The target was the phosphonate C-P lyase system protein PhnG from Acidithiobacillus.

Target sequence: MRFDETSANSTNLTSMRAHWISELAHAMFSDLADAVADAVAGVERWPEFTSINSPETGLIMVHGRMGGLGDPFPLGESTVTRCTVQDDQGYMGLAYVLGDSLAHAEIAAKLDALLQHPEWQSSLWDRIIVPLMILRTDREAQTKQENQNSRVQFFTMETMRS

Starting minibinder sequence: LKLKSKPKRFRTKDGDIIEGSIVFDYEKMAIGVELSNGQSAYIEEDDIPKNGDKRVKIEIDLDFEIVEEL

Folding the sequences together gives this model.
């Protein structure tokens, strides 16, 4: 799907927003910061933002229980950082990123809001989101090559025994 | 559109091995767990309490009993 136009119906806008929120969260912070610095050059004025929820790191804890009757078994934990902002034109931006980077969550939330503006959406997509997708894809290709060298194996649901 | 943690491995009472990952689903704006047997449980970001507790507990109702983490 090409995003060289700003037209979208409500269904496509929701899918497109989920995509840019995901890319902002997947990015390395240094790549995100570099893309932002490049994209803001030449913009005369940006909206002002108010924090609805200031950046805050929390802990997600997951437990499993058979049938609601047994003791819960811990399945995992993860730190997440959330931020919600609103700009002075009423667009609300949201970020939910893994890890504890307050700055990452704040920048991602502000960009989510800015990408919703019809006048900036196409430019910010092309100058921020597309480069981040390329960088992410390159990182994933490097990881795949390194894993092929080490032969990472997934267990099936059966024990593998020779 | 999903960001997954490194999987953890568990042994069931019947001796099977199940993998589980914490997953953030950006299409639904929800966080949860996905298991290798296809079970999952999610909580939407809008349903997470905002009243000062930084810890969020998600519980999945399993079809099997886990006896140990591997």
């Amino acid at each position: 799907m090409r995003f060289d136009e700003t037209s979208a119906n409500s269904t496509n806008l929701t899918s497109m927003r989920a995509h840019w929120i995901s890319e902002l969260a997947h990015a390395m912070f240094s790549d995100l910061a570099d893309a932002v610095a490049d994209a803001v050059a030449g913009v005369e004025r940006w909206p002002e933002f108010t924090s609805i929820n200031s950046p805050e790191t929390g802990l997600i804890m997951v437990h499993g229980r058979m049938g609601g009757l047994g003791d819960p078994f811990p399945l995992g934990e993860s730190t997440v950082t959330r931020c919600t902002v609103q700009d002075d034109q009423g667009y609300m931006g949201l970020a939910y990123v893994l890890g504890d980077s307050l700055a990452h969550a704040e920048i991602a939330a502000k960009l989510d809001a800015l990408l919703q503006h019809p006048e900036w959406q196409s430019s910010l997509w092309d100058r921020i989101i597309v480069p981040l997708m390329i960088l992410r894809t390159d990182r994933e290709a490097q990881t795949k090559q390194e894993n092929q060298n080490s032969r990472v194996q997934f267990f099936t649901m059966e024990t593998m025994r020779s | 559109l999903k960001l997954k943690s490194k999987p953890k491995r568990f042994r069931t009472k019947d001796g099977d091995i199940i993998e589980g990952s914490i997953v953030f689903d950006y299409e639904k704006m929800a966080i949860g767990v996905e298991l290798s047997n296809g079970q999952s449980a999610y909580i939407e970001e809008d349903d997470i309490p905002k009243n000062g507790d930084k810890r969020v507990k998600i519980e999945i109702d399993l079809d099997f009993e886990i006896v140990e983490e591997l």

Every structure and outcome I describe was computed, and none was confirmed by experiment.

## Variant 1: E59Q and I66F

E59Q neutralized a binder glutamate that formed a salt bridge with target Arg65, and I66F enlarged a loop residue resting on target Phe73. Given both, the binder was predicted to bind worse, so the start remained the working design.

Gln59 still touched Arg65 without the salt bridge, and Phe66 added target Leu75. Elsewhere, polar links to target Glu56 and Gly67 disappeared. I couldn't pin the decline on either mutation.

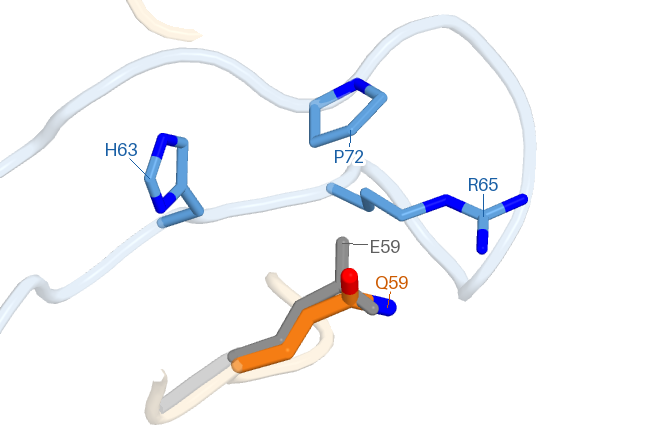
E59Q near target His63, Arg65 and Pro72, with the old side chain gray, the new one orange and target residues blue. In every panel, a dashed line is a polar contact in that particular model; only those that persist from model to model count as bonds in the text.

## Variant 2: R9E and I22G

R9E reversed a binder charge with no steady target partner. I22G removed a strand side chain lying against target Val62, Gly76, Glu77 and Ser78. Following these mutations, the binder was expected to bind far less tightly.

It could no longer be placed reliably on the target. Glycine may have left a cavity and loosened the strand, though R9E could have contributed.

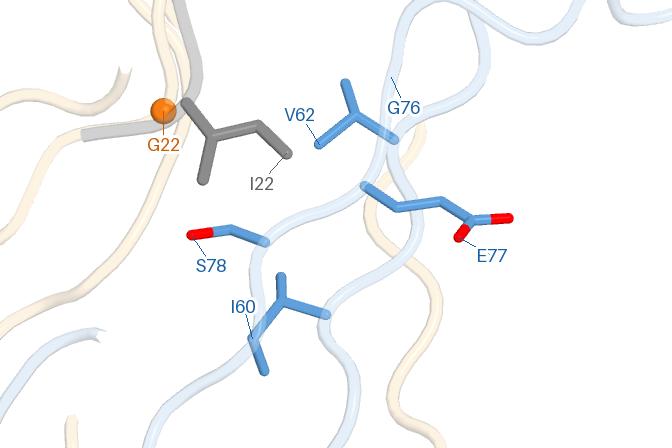
I22G beside target Val62, Gly76, Glu77 and Ser78.

## Variant 3: E27V and I48V

In the binder's loops, E27V replaced a residue grazing target Ala18, and I48V shortened one touching target Tyr96. With both made, predicted binding was comparable, and I stayed with the start as the reference.

Val27 still grazed Ala18, while Val48 left Tyr96 and only brushed target Arg82. The isoleucine's contact apparently mattered little.

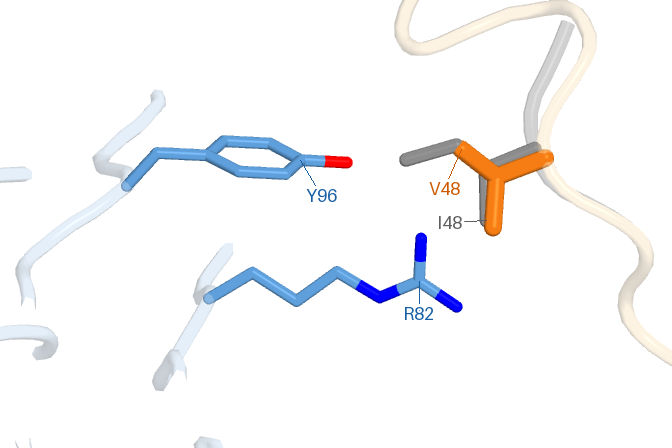
I48V near target Arg82 and Tyr96.

## Variant 4: G15Y and I60Q

G15Y altered a binder glycine with no regular target contact. I60Q changed a strand residue whose backbone hydrogen-bonded to target His63 and Arg65. In this mutant, modelled binding diminished.

Tyr15 found no partner. Gln60 kept the backbone bonds and reached target Leu75, but the salt bridge to target Glu56 was lost. Either a polar amide beside leucine or a ring replacing glycine could have been costly.

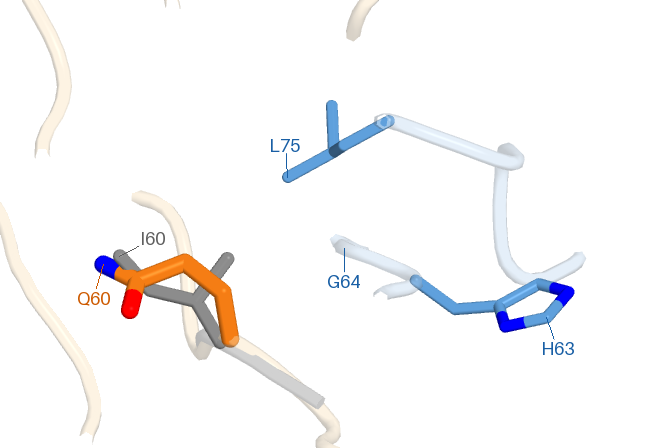
I60Q with target His63, Gly64 and Leu75.

## Variant 5: K8V and Y26Q

K8V replaced a binder lysine skimming target Leu75 and Gly76. Y26Q removed a tyrosine that lay against the target helix at Ile21, Ser22 and Ala25 and hydrogen-bonded to the backbone of target Tyr96. The variant showed poorer predicted binding.

The binder shifted, Val8 made no steady contact, and Gln26 touched target Leu94 instead of the helix. I suspected the tyrosine had helped hold the binder in position.

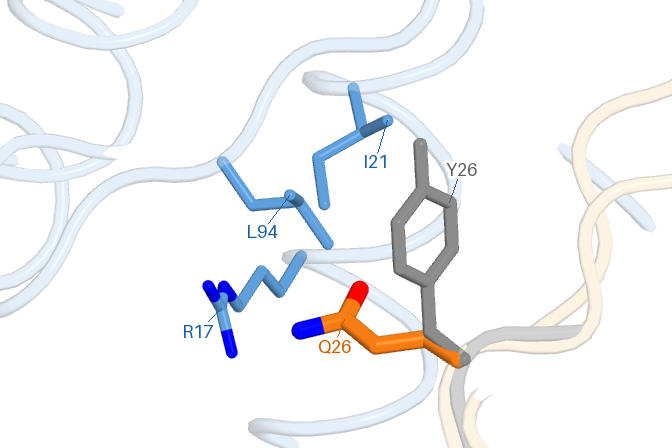
Y26Q near target Arg17, Ile21 and Leu94, with the old binder laid onto the new pose.

## Variant 6: I17M and E27L

I17M changed a binder strand residue without a steady target partner, and E27L replaced the glutamate grazing target Ala18. I called the pair neutral for predicted binding, and neither was kept.

Met17 stayed unengaged, and Leu27 only brushed target Ser15 and Ala18. Like valine before it, leucine probably buried too little surface there to matter.

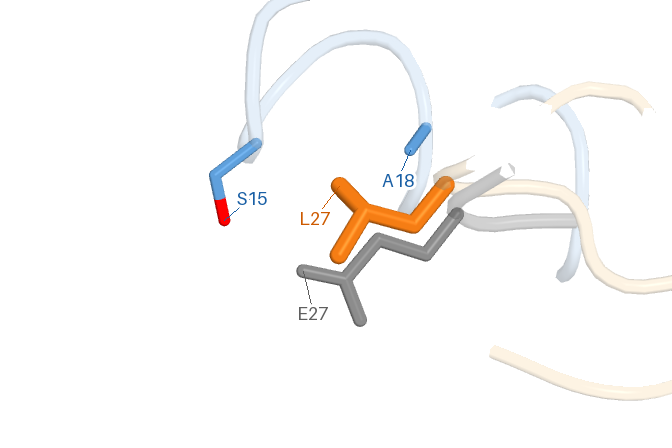
E27L beside target Ser15 and Ala18.

## Variant 7: F10Y and E19Y

F10Y added a hydroxyl to a binder ring nestled against target Phe73 and Leu75. E19Y changed a strand residue with no lasting target contact. Given these mutations, the binder was expected to bind worse.

Tyr10 kept both contacts and gained a hydrogen bond to the Leu75 backbone, while Tyr19 engaged nothing. The contacts didn't explain the decline, but they showed that an extra hydrogen bond guarantees no gain.

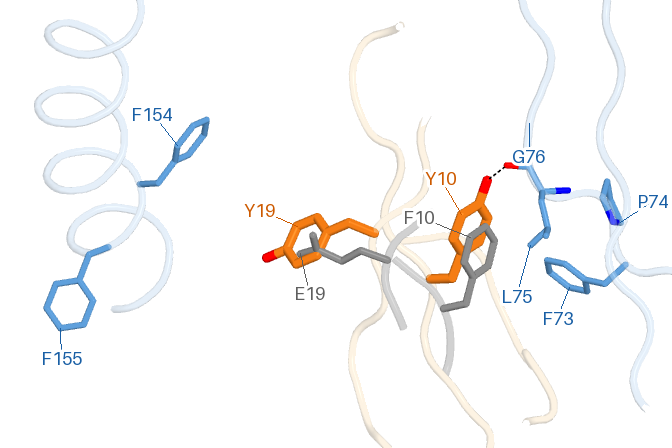
F10Y and E19Y with target Phe73, Leu75, Phe154 and Phe155.

## Variant 8: E59N and L62K

E59N replaced the binder's salt-bridge partner for target Arg65. L62K put a charge on the same strand, where leucine lay against target Gly64 and Arg65. Following both, the binder was predicted to bind far less tightly.

The pose moved. Asn59 merely grazed target His63, Lys62 retained only its backbone bond to Arg65, and binder Lys54 let go of target Glu56. Losing the leucine's packing was a plausible cause, although it wasn't tested alone.

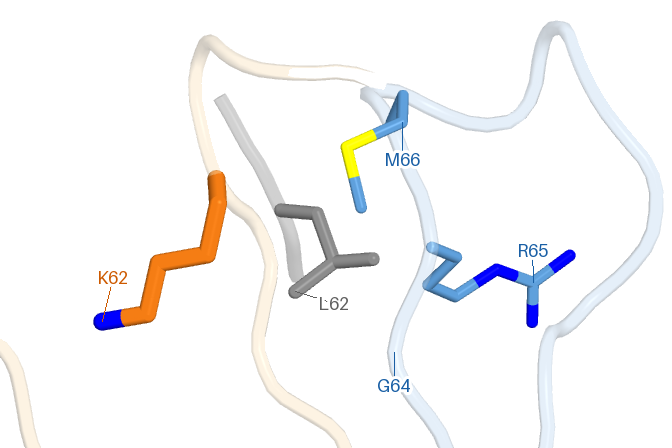
L62K against target Gly64, Arg65 and Met66.

## Variant 9: S5T

S5T added a methyl group to a binder loop serine that had no consistent target contact. With this mutation made, predicted binding was better, and Thr5 entered the working design.

The threonine rested on target Leu98, which binder Leu3 also touched. As the only mutation, it earned the credit, probably by covering more of that hydrophobic side chain while keeping a hydroxyl.

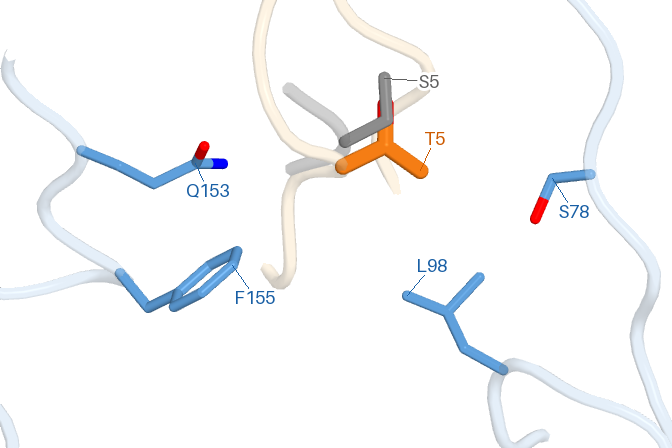
S5T near target Ser78, Leu98, Gln153 and Phe155.

## Variant 10: K50D and E59D

K50D reversed a positive binder charge close to target Arg82, and E59D shortened the glutamate paired with target Arg65. In this mutant, computed binding was preserved, and the working design stood.

Asp50 only skimmed target Glu56 and Arg82, and Asp59 gave up the salt bridge for a faint touch on target His63. Either relieving repulsion offset that loss, or neither charge mattered much. That made the lost Arg65 bridge a doubtful sole explanation for variants 1 and 8.

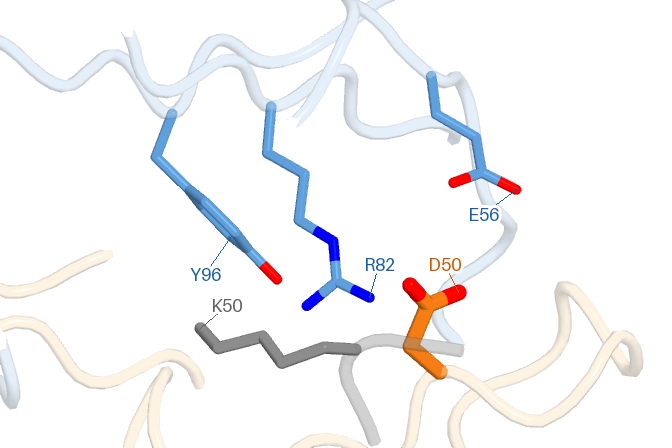
K50D near target Glu56, Arg82 and Tyr96.

## Variant 11: I48W and K50D

I48W enlarged a binder loop residue that now leaned on target Arg82, and K50D again reversed the charge near that arginine. The variant showed essentially unchanged predicted binding and wasn't carried forward.

Trp48 reached target Val80 and Tyr96, while Asp50 hardly met Arg82. With both smaller and larger side chains tolerated, binder position 48 looked permissive.

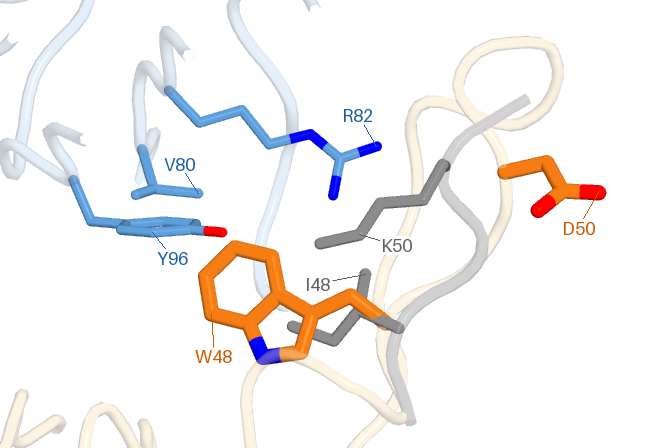
I48W and K50D with target Val80, Arg82 and Tyr96.

## Variant 12: L1H

L1H changed the binder's first residue, which touched His19 on the target helix. I called it neutral for modelled binding, and leucine stayed.

His1 contacted target Ala18 as well as His19, and other contacts appeared elsewhere, but binder Thr5 lost target Leu98. These changes may have cancelled, or the chain end may simply have been accommodating.

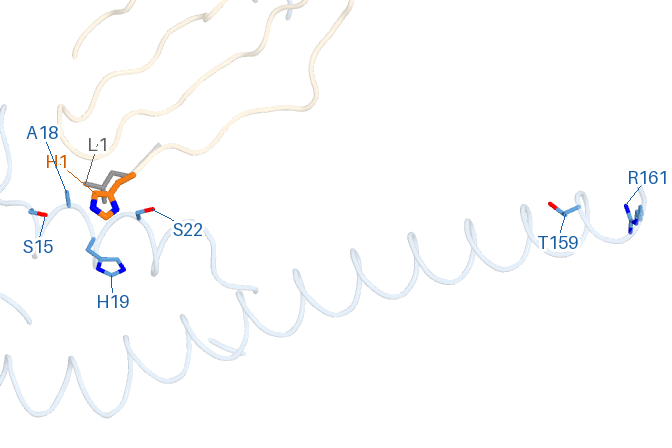
L1H beside target Ala18, His19 and Ser22.

## Variant 13: L3H and Y26R

L3H replaced a binder leucine lying on target His26 and Leu98. Y26R replaced the binder tyrosine spanning target Ile21, Ser22 and Ala25. Given the pair, the binder was predicted to bind worse.

His3 kept its neighbours and hydrogen-bonded to target His26. Binder Arg26 preserved the bond to the target Tyr96 backbone, but on the helix it held only Ser22. This suggested that the ring's packing mattered beyond its hydrogen bond, though a more polar residue at position 3 could also have hurt.

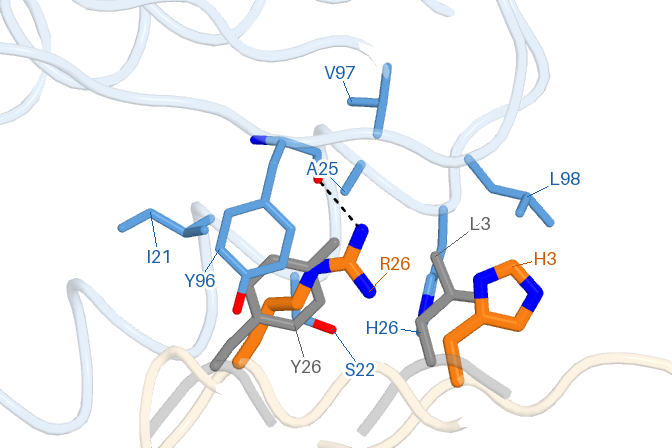
Y26R and L3H with target Ile21, Ser22, Ala25, His26, Tyr96 and Leu98.

## Variant 14: L35P and V56L

L35P put proline into a binder strand where leucine lightly touched target Leu75. V56L enlarged a residue that sat against target Ile60 and shared backbone hydrogen bonds with target Leu59 and Met61. Following these mutations, the binder was expected to bind far less tightly.

No trustworthy arrangement of the complex emerged. Proline lacks the backbone hydrogen needed for strand pairing, so I suspected damage to the binder's sheet, without excluding crowding by Leu56.

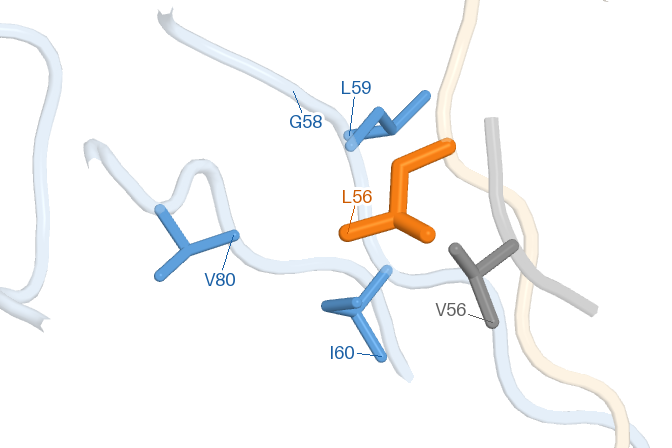
V56L laid onto the earlier design's pose, near target Gly58, Leu59, Ile60 and Val80.

## Variant 15: F24I and Y26R

F24I trimmed a binder strand residue touching target Val80 and Leu98, and Y26R again removed the tyrosine facing the target helix. With both made, predicted binding was poorer.

Ile24 kept those contacts and added target Tyr96. Binder Arg26 held only target Ile21 and lacked the tyrosine's hydrogen bond. Every variant replacing Tyr26 had fared worse, making that mutation the likelier cause.

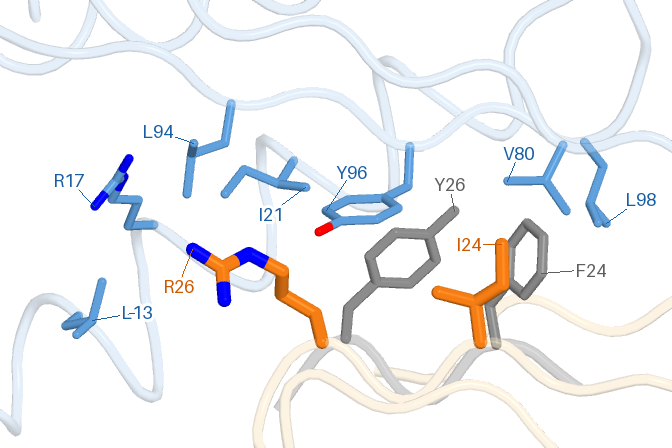
Y26R and F24I with target Ile21, Val80, Tyr96 and Leu98.

## Variant 16: K6R and K28Y

K6R and K28Y replaced two binder loop lysines, neither in steady contact with the target. In this mutant, predicted binding was preserved, and neither mutation was retained.

Arg6 and Tyr28 also found no lasting partners, which probably explained the lack of effect.

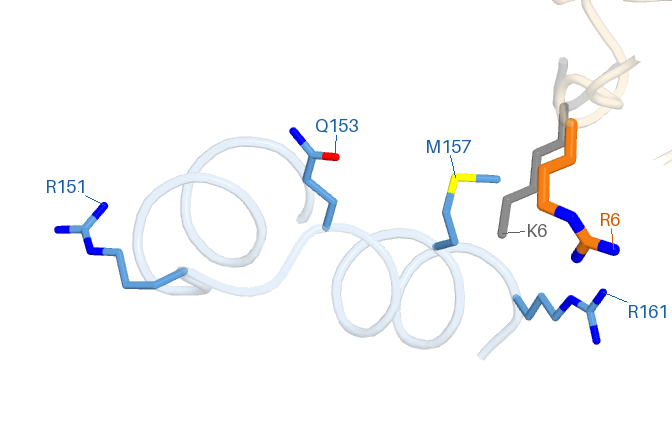
K6R with target Arg151, Gln153, Met157 and Arg161.

## Variant 17: V33M and I58L

V33M lengthened a binder strand residue touching target Val62. I58L reshaped one whose backbone paired with target Met61 and His63. The variant showed about the same computed binding, leaving the working design as it was.

Met33 added target Leu75, and Leu58 kept its backbone bonds while contacting Val62. However, binder Ile22 lost Val62, so the packing may have been redistributed with no net benefit.

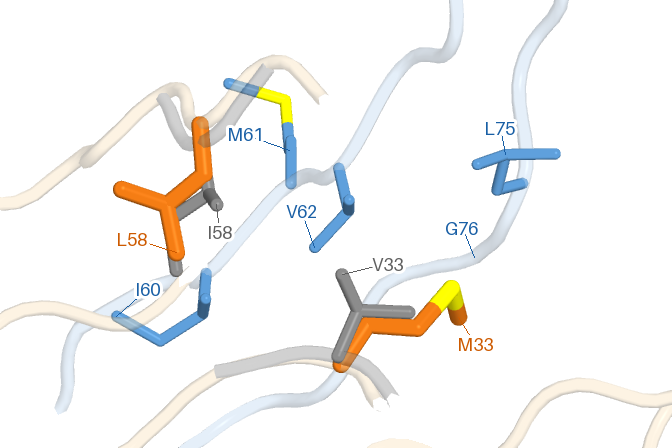
I58L and V33M near target Ile60, Met61, Val62 and Leu75.

## Variant 18: G20S and E45F

G20S gave a side chain to a binder strand position with no stable target contact. E45F replaced a loop glutamate lying against target Tyr96. I called the pair a winner for predicted binding, and both joined Thr5 in the working design.

Ser20 hydrogen-bonded to the backbone of target Leu75, and Phe45 covered target Leu94 and Tyr96. A small hydroxyl plausibly suited the available backbone, and a ring suited that hydrophobic surface better than a charge did. I couldn't separate their contributions.

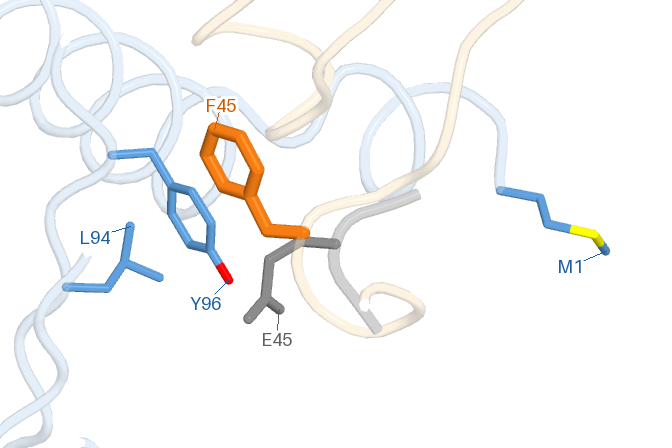
E45F with target Met1, Leu94 and Tyr96.

## Variant 19: F24I and D53F

F24I replaced a binder ring that by now touched target Ile60, Val80, Tyr96, Val97 and Leu98. D53F changed a loop aspartate with no steady target partner. Given both, the binder was predicted to bind better, and they were kept.

Ile24 retained all those contacts except Ile60. Phe53 spread across target Glu56, Thr57, Gly58, Val80, Thr81, Arg82 and Tyr96, while binder Ile48 withdrew from Tyr96. Covering that patch of sheet seemed the likely benefit, though no variant isolated D53F.

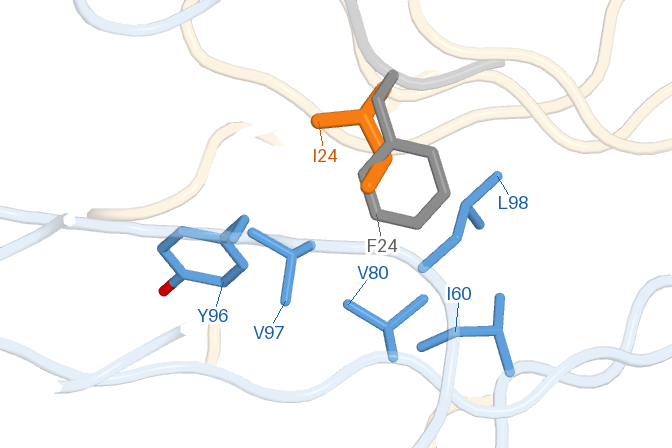
F24I among target Ile60, Val80, Tyr96, Val97 and Leu98.

## The resulting design

The best design carried S5T, G20S, F24I, E45F and D53F. Its predicted binding was far better than the start's, and its interface was modelled with confidence.

Final sequence: LKLKTKPKRFRTKDGDIIESSIVIDYEKMAIGVELSNGQSAYIEFDDIPKNGFKRVKIEIDLDFEIVEEL

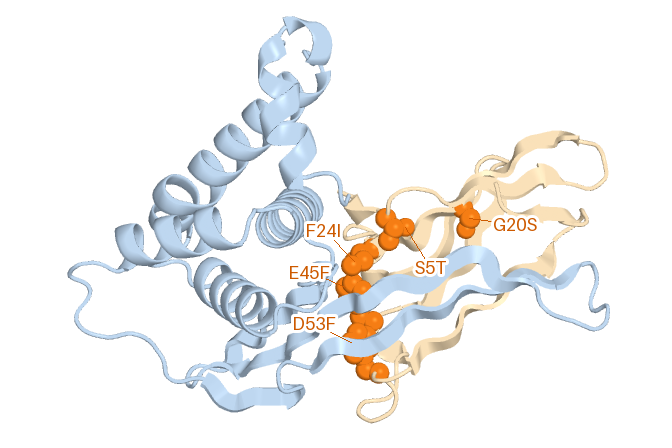
The whole final complex, with the target pale blue, the binder pale orange and side chains differing from the start as orange spheres.

So what did this target want? The predictions favored a binder strand paired along the target's Leu59 to Arg65 stretch, through the backbones of binder Lys54, Val56, Ile58, Ile60 and Leu62. Hydrophobic side chains backed it up, with binder Ile22, Ile31 and Val33 over the target's Ile60 and Val62 patch, and binder Phe10 against target Phe73 and Leu75.

They also favored covering the target's sheet around Val80, Leu94, Tyr96 and Leu98, using aromatic rings at binder positions 45 and 53, a hydrophobic residue at 24 and threonine at 5. Binder Tyr26 linked the target's helix and sheet, and binder Ser20 offered a small hydrogen-bonding group to the target backbone. Substitutions at binder positions 1, 6, 17, 27, 28 and 48 made little predicted difference.

The cautions were less certain, because each came from paired mutations. In the binder, the predictions argued against glycine at 22, proline in a strand, polar or charged replacements for Ile60 and Leu62, and trading Tyr26 for a flexible polar side chain.